# A nanobody against the helical face of a DUF2589 protein

A methionine sits on a helix of the target, a DUF2589 domain-containing protein from Sterolibacterium, in a site where leucines and phenylalanines mingle with acidic residues. The structures and binding effects described here are computed estimates that only experiments could confirm.

Target sequence: MSHDHAAAQQDERSFKNEFMQILHTMTIPMFHEFASDARGNGFPADSGEGLDEQGNPYVRVRFILDRRATLDSQPENECTLVFKGLLAEEKIDIHAAYDQRPGKEAAYHETLEIQMINQLGLEDQLTDFLSAAMACRKGEAVPLRKREERAQAAAGQPPAASAASAAATLPAEPQPITIVWKNREKKAG

Starting nanobody: QVQLVESGGGSVQAGGSLRLSCAASGSISSIKAMGWFRQAPGKEREGVAALIDGGVMTYYANSVKGRFTVSLDNAKNTVYLQMNSLKPEDTALYYCAASPYFAVRMDNSGRYNYWGQGTQVTVSA

The predicted pose of the binder on its target:
């Protein structure tokens, strides 16, 4: 009985160590740079890390698309992206709020296996985050990549040939898409 | 359909300046972001600077911050890259690119659907 308890705690510590490595080497610096770039453009923004009530570590970035605002002055207008390690489930939780105004709420949630996380996938998450936040404020459809393209990017294989040949191929007009929240299947990718 | 034509490349000595231009034509009302990318021989293409939503946000690679400035002339549908204090490391083929998405980071070139032919910049020591 205590042996099974110790083994389960060892597995959780292994996931936590790997998650913290991702945070320190990729997510924290990338979220900090996003916030710094937003502030450089005159928008209130910050990033920070913490623990939730269950002791799950996370990093958050937030900003407001209003140069006259200060953080916490317009909580309905805050755009937030949270990257959290669910230690008990050994999974990554990604939550974005693009708009929190009553009647205009727009958000995104995804749960991933830790093996799906890499720098290119995090760049896509930050790109989607800004794109969706700006589209919501303009009343436009949110131009999110198709699920298949996001899964491919998250797997760490940018389609270098496809990306490199974008200029050689006439790009299709992007399809405007409304944010449609679907529960992600929990099957490991 | 969007067409992009770069100009303004050339040779300059270190410490010099160049201004690149990118004239856009076609269905340009759908463009949400424009950016500059570069590729040096033997290296991967990298983002240099980007304009989001007509200049609501601008982004710069850390290697060019404070030296390069991206700007837009809406009347001419032309994006500029002012390059000051040029270094030999800036030697590359420079591409203009445009996106129908609000691309945040210029190092995500897959979000840019329209590309110019490129213009060569060479900086001598």

Numbering runs sequentially along each chain and follows no antibody scheme. Mutations are always in the binder, and each design is compared with the parent sequence, the best one so far.

## CDR2 and CDR3 against the helices

Binder Thr58, in CDR2, makes a backbone hydrogen bond to target Asn41. What does serine in place of Thr58 do?

Result: Predicted affinity holds about level, and the parent sequence stays. The binder shifts but keeps the bond, which does not involve threonine's methyl group.

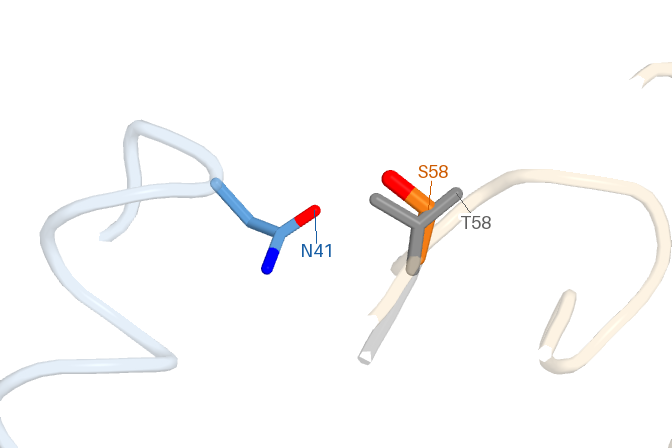
Serine (orange) in place of Thr58 (gray), with target Asn41 in blue. Here and below, any dashes link polar atoms that lie close in one sampled model; a bond that most other predictions lack is treated as absent in the text.

In CDR3, Val104 rests against target Phe34, Thr127 and Leu130. How does phenylalanine in place of Val104 fare?

Result: Predicted affinity rises, and this design becomes the parent sequence. The ring meets target Glu33, Phe34, Leu126 and Thr127, and the backbone hydrogen-bonds to that threonine. Fuller packing probably outweighs the salt bridge lost between binder Arg111 and target Asp128 as the binder shifts.

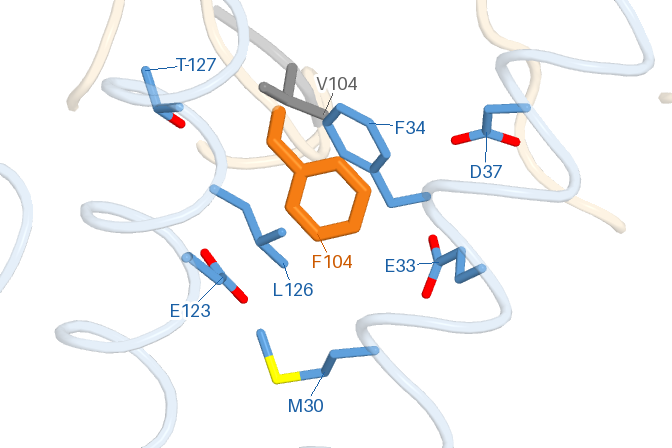
Phenylalanine in place of Val104, among target Glu33, Phe34, Leu126 and Thr127.

What about glutamine in place of Asn113, a CDR3 residue that only grazes target Glu149?

Result: There is little change in predicted affinity, so the mutation is dropped. Gln113 finds no lasting partner. Binder Lys32 loses both a salt bridge to target Glu140 and an unfavorable approach to target Lys138, changes that may offset each other.

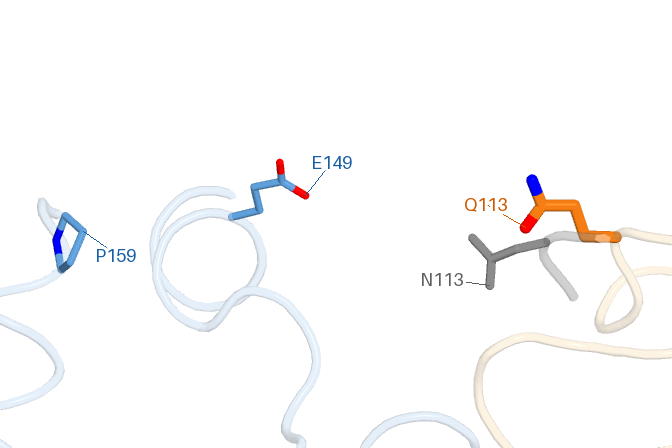
Glutamine in place of Asn113, with target Glu149 and Pro159.

Binder Asp53 touches target Met134 and pairs with target Lys138, while binder Ala103 brushes target Thr127 and Leu130. What follows from glutamate in place of Asp53 and serine in place of Ala103?

Result: Predicted affinity is much the same, and neither is kept. Glu53 trades the salt bridge for a hydrogen bond to target Ser131, and Ser103 makes only glancing contact, suggesting a rearrangement without net gain.

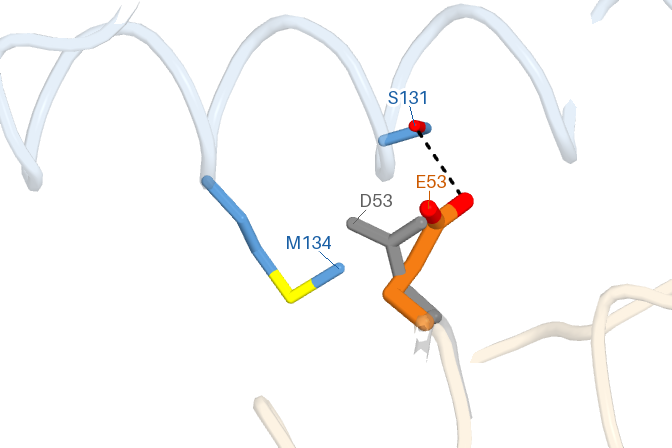
Glutamate in place of Asp53, with target Ser131 and Met134.

Binder Phe102 lies against target Ser131 and Met134, with a backbone hydrogen bond to the serine, and binder Pro100 skims target Pro143. What happens with isoleucine in place of Phe102, glutamate in place of Asp53, and glutamine in place of both Pro100 and Asn113?

Result: Predicted affinity rises, and all four are carried forward. Ile102 settles against target Leu130 and Ser131, and Glu53 keeps target Met134 and Lys138. The glutamines make little contact. A branched aliphatic side chain may suit this helix surface, but no single mutation can be credited.

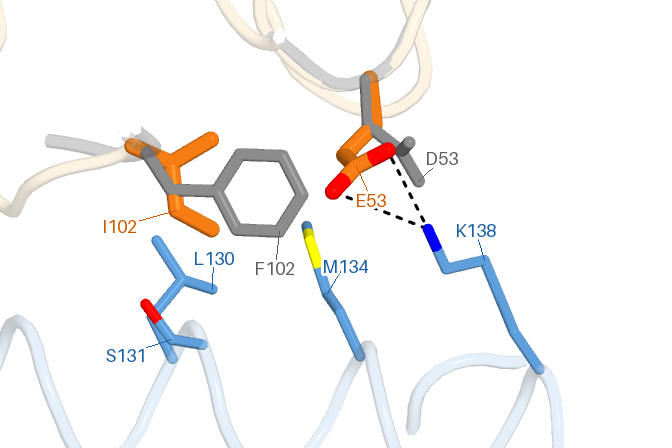
Isoleucine in place of Phe102 and glutamate in place of Asp53, with target Leu130, Ser131, Met134 and Lys138.

## The hydrophobic patch and its acidic border

Binder Tyr59 leans on target Asp37, and binder Ile102 on target Leu130 and Ser131. What comes of arginine in place of Tyr59 and asparagine in place of Ile102?

Result: Predicted affinity falls sharply, and the parent sequence stands. The binder docks differently, with Arg59 forming salt bridges to target Glu33 and Asp37 and Asn102 touching target Thr127. Lost hydrophobic packing may outweigh the new charge pairs, though either mutation could be responsible.

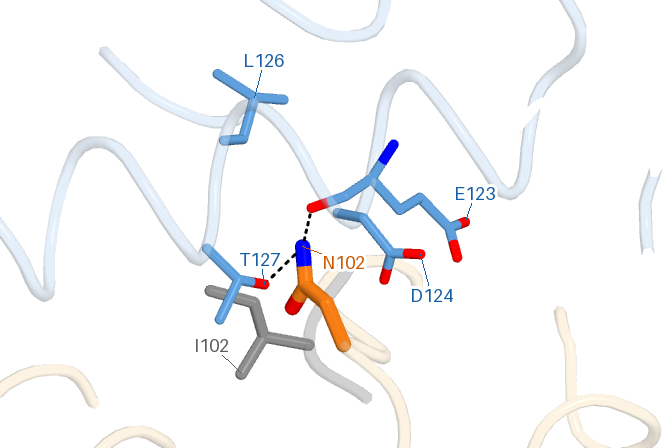
Asparagine in place of Ile102, with target Glu123, Asp124, Leu126 and Thr127.

Binder Phe104 now spans target Met30, Glu33, Phe34, Glu123 and Leu126, and binder Glu53 pairs with target Lys138. What is the effect of valine in place of Phe104 and aspartate in place of Glu53, plus lysine in place of Met106 and glutamate in place of Gly110, two positions without stable contacts?

Result: The design is set aside because predicted affinity falls. Asp53 keeps its salt bridge and Lys106 pairs with target Glu33 and Asp37, but Val104 reaches only target Leu126 and Thr127. That smaller footprint is a plausible cause.

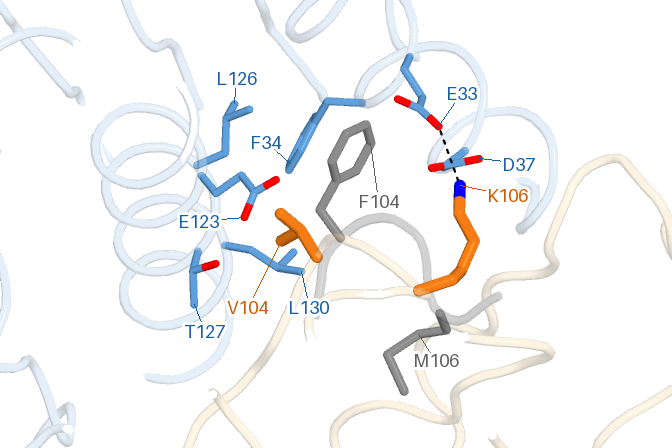
Valine in place of Phe104 and lysine in place of Met106, with target Glu33, Asp37, Leu126 and Thr127.

Binder Arg111 forms a salt bridge with target Glu123. Does lysine in place of Arg111 matter?

Result: Predicted affinity rises, and Lys111 joins the parent sequence. The binder shifts while keeping the same salt bridge, so the contacts do not explain the gain.

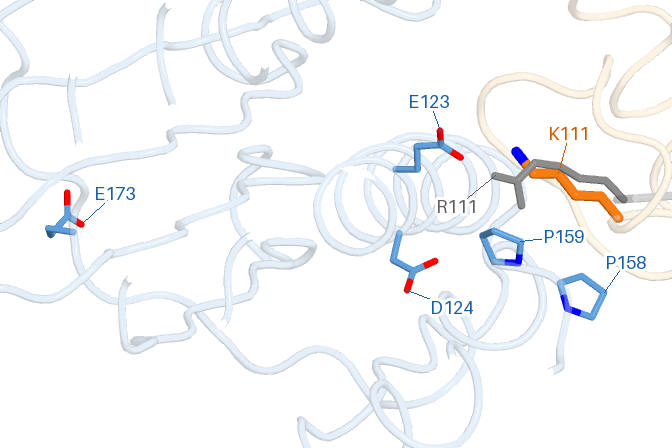
Lysine in place of Arg111, with target Glu123 and Asp124.

Binder Phe104 contacts target Glu33, Phe34, Glu123 and Leu126, whereas binder Gln113 has no regular partner. How do tyrosine in place of Phe104 and arginine in place of Gln113 fare?

Result: Predicted affinity falls, and both are discarded. Tyr104 hydrogen-bonds to the backbone of target Phe34 but loses both glutamate contacts and the backbone bond to target Thr127. Arg113 stays unengaged. The added hydroxyl may displace the ring, though it is not tested alone.

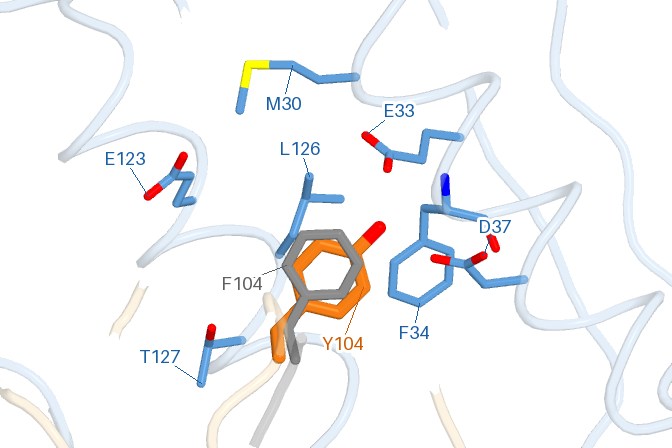
Tyrosine in place of Phe104, with target Phe34, Leu126 and Thr127.

Binder Tyr101 and Gln113 lack steady contacts, Ala103 grazes target Thr127 and Leu130, and binder Phe104 sits as before. What about histidine in place of Tyr101, serine in place of Ala103, valine in place of Phe104 and aspartate in place of Gln113?

Result: A steep fall in predicted affinity leaves the parent sequence unchanged. His101 reaches target Lys146, but binder residues 104 and 105 stop packing against target Glu33, and binder Lys111 loses its salt bridge. These losses may add up, although the mutations' effects cannot be separated.

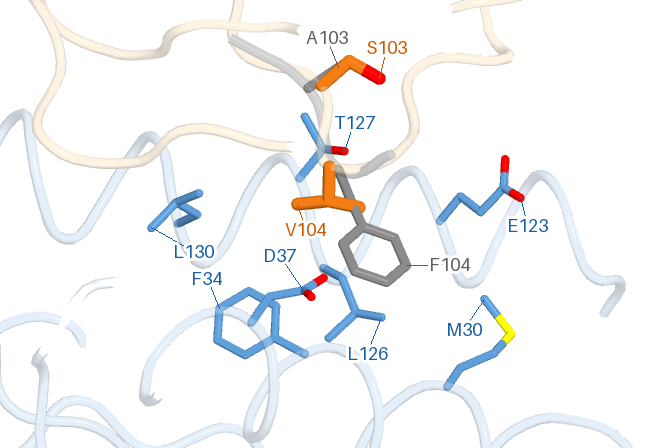
Valine in place of Phe104 and serine in place of Ala103, with target Phe34, Leu126, Thr127 and Leu130.

## CDR1 and the edge of CDR2

Binder Ala33 has no lasting target contact, and Thr58 bonds through its backbone to target Asn41. What do methionine in place of Ala33 and valine in place of Thr58 bring?

Result: Predicted affinity rises, and both are kept. Met33 remains unengaged and Val58 preserves the bond, while binder Lys111 parts from target Glu123. The contacts offer no clear explanation; the mutations may change how the loops are supported.

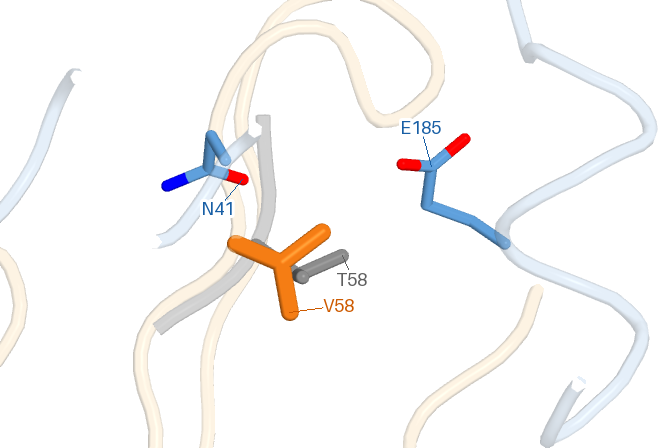
Valine in place of Thr58, with target Asn41 and Glu185.

## CDR3 and its charged surroundings

Neither Met106 nor Ser109 of the binder holds on to the target. What happens with lysine in place of Met106 and proline in place of Ser109?

Result: The pair enters the parent sequence, as predicted affinity rises. Lys106 forms a salt bridge with target Asp37, Pro109 brushes target Pro158, and binder Met57 gains target Phe63 and Met134. Charge pairing and a stiffer loop may both help. Lys106 also appears in an earlier, rejected design, so any benefit seems to depend on the accompanying mutations.

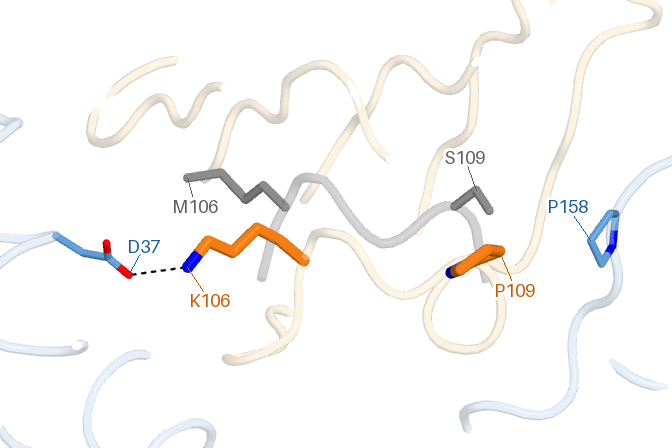
Lysine in place of Met106 and proline in place of Ser109, with target Asp37 and Pro158.

Binder Arg105 forms salt bridges with target Glu33 and Glu123, and binder Gly110 skims target Ala154 through Gly156. What does aspartate in place of both Arg105 and Gly110 do?

Result: Predicted affinity falls a long way, and the design is dropped. The binder adopts another orientation, with Asp105 near target Glu123 and Asp110 unengaged. Turning attraction into repulsion is the likely cause, although Asp110 may contribute.

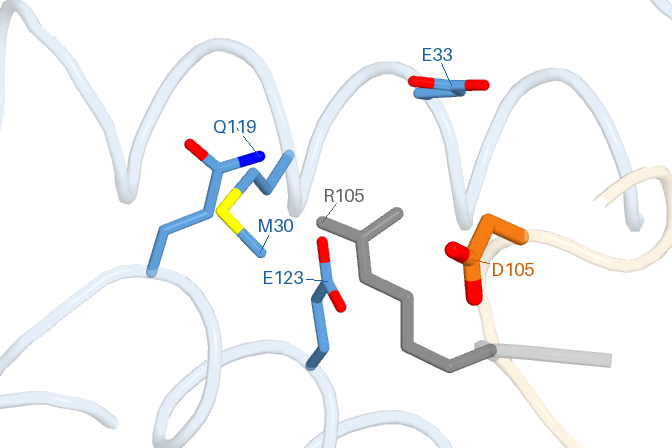
Aspartate in place of Arg105, with target Glu33 and Glu123.

Binder Tyr101 now rests on target Arg145 and Leu170, while binder Glu53, Phe104 and Gly110 keep their partners. What follows from aspartate in place of Glu53, glutamate in place of Tyr101, valine in place of Phe104 and alanine in place of Gly110?

Result: Predicted affinity falls, and none is retained. Glu101 pairs with target Lys146, but Val104 misses target Glu33, and binder Lys32 loses target Glu140. Removing two aromatic rings may cost more than the new salt bridge returns.

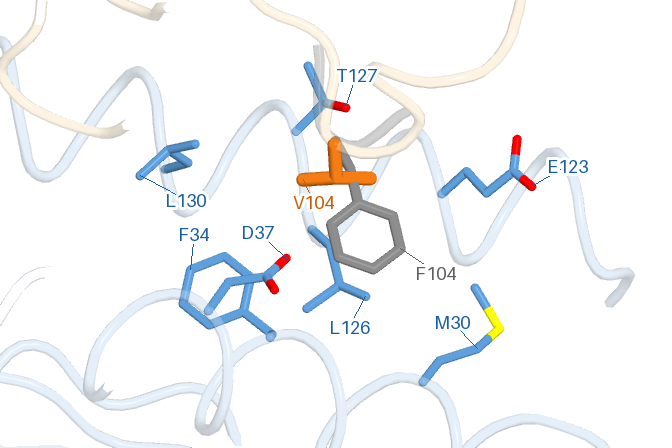
Valine in place of Phe104, with target Phe34, Glu123, Leu126 and Thr127.

Binder Phe104 still covers target Glu33, Phe34, Glu123 and Leu126, and binder Gln113 touches target Leu170. How do valine in place of Phe104 and aspartate in place of Gln113 fare?

Result: The parent sequence stays, since predicted affinity falls. Val104 keeps most of the ring's partners but not target Glu33, and Asp113 lets go of target Leu170. Either loss could matter.

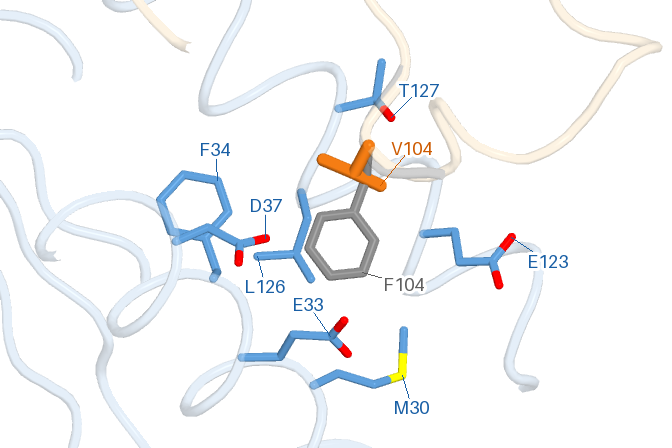
Valine in place of Phe104, with target Glu33, Phe34, Glu123 and Leu126.

## The whole interface

The best design is the one that adds Lys106 and Pro109, and its predicted affinity is far above that of the starting nanobody. It also carries Met33, Glu53, Val58, Gln100, Ile102, Phe104, Lys111 and Gln113.

Final sequence: QVQLVESGGGSVQAGGSLRLSCAASGSISSIKMMGWFRQAPGKEREGVAALIEGGVMVYYANSVKGRFTVSLDNAKNTVYLQMNSLKPEDTALYYCAASQYIAFRKDNPGKYQYWGQGTQVTVSA

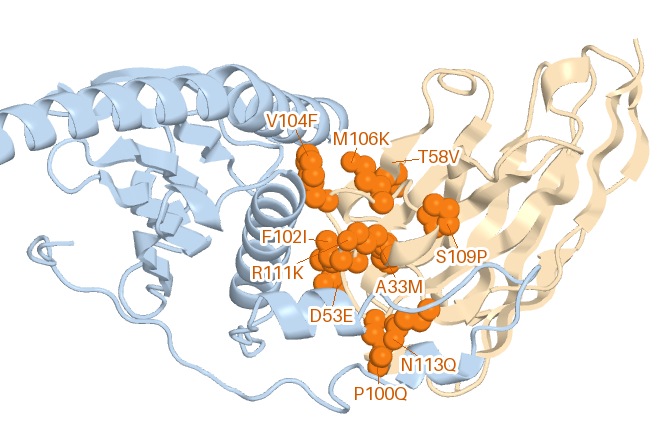
The final complex, with the target pale blue, the binder pale orange and the mutated side chains as orange spheres.

The predictions favor hydrophobic packing flanked by complementary charges. Phenylalanine at binder position 104, against target Phe34 and Leu126, has the clearest support. Nonpolar side chains at binder positions 52, 56, 57 and 102 cover the patch around target Phe43, Leu130 and Met134, while position 58 bonds through its backbone and tolerates several small side chains.

The favored charges are arginine at 105 and probably lysine at 106, facing target Glu33, Glu123 and Asp37, with an acid at 53 facing target Lys138. Lysine is preferred to arginine at 111, for reasons that remain unclear. The models argue against valine or tyrosine at 104, aspartate at 105, and asparagine at 102 paired with arginine at 59, although most of these warnings come from designs with several mutations.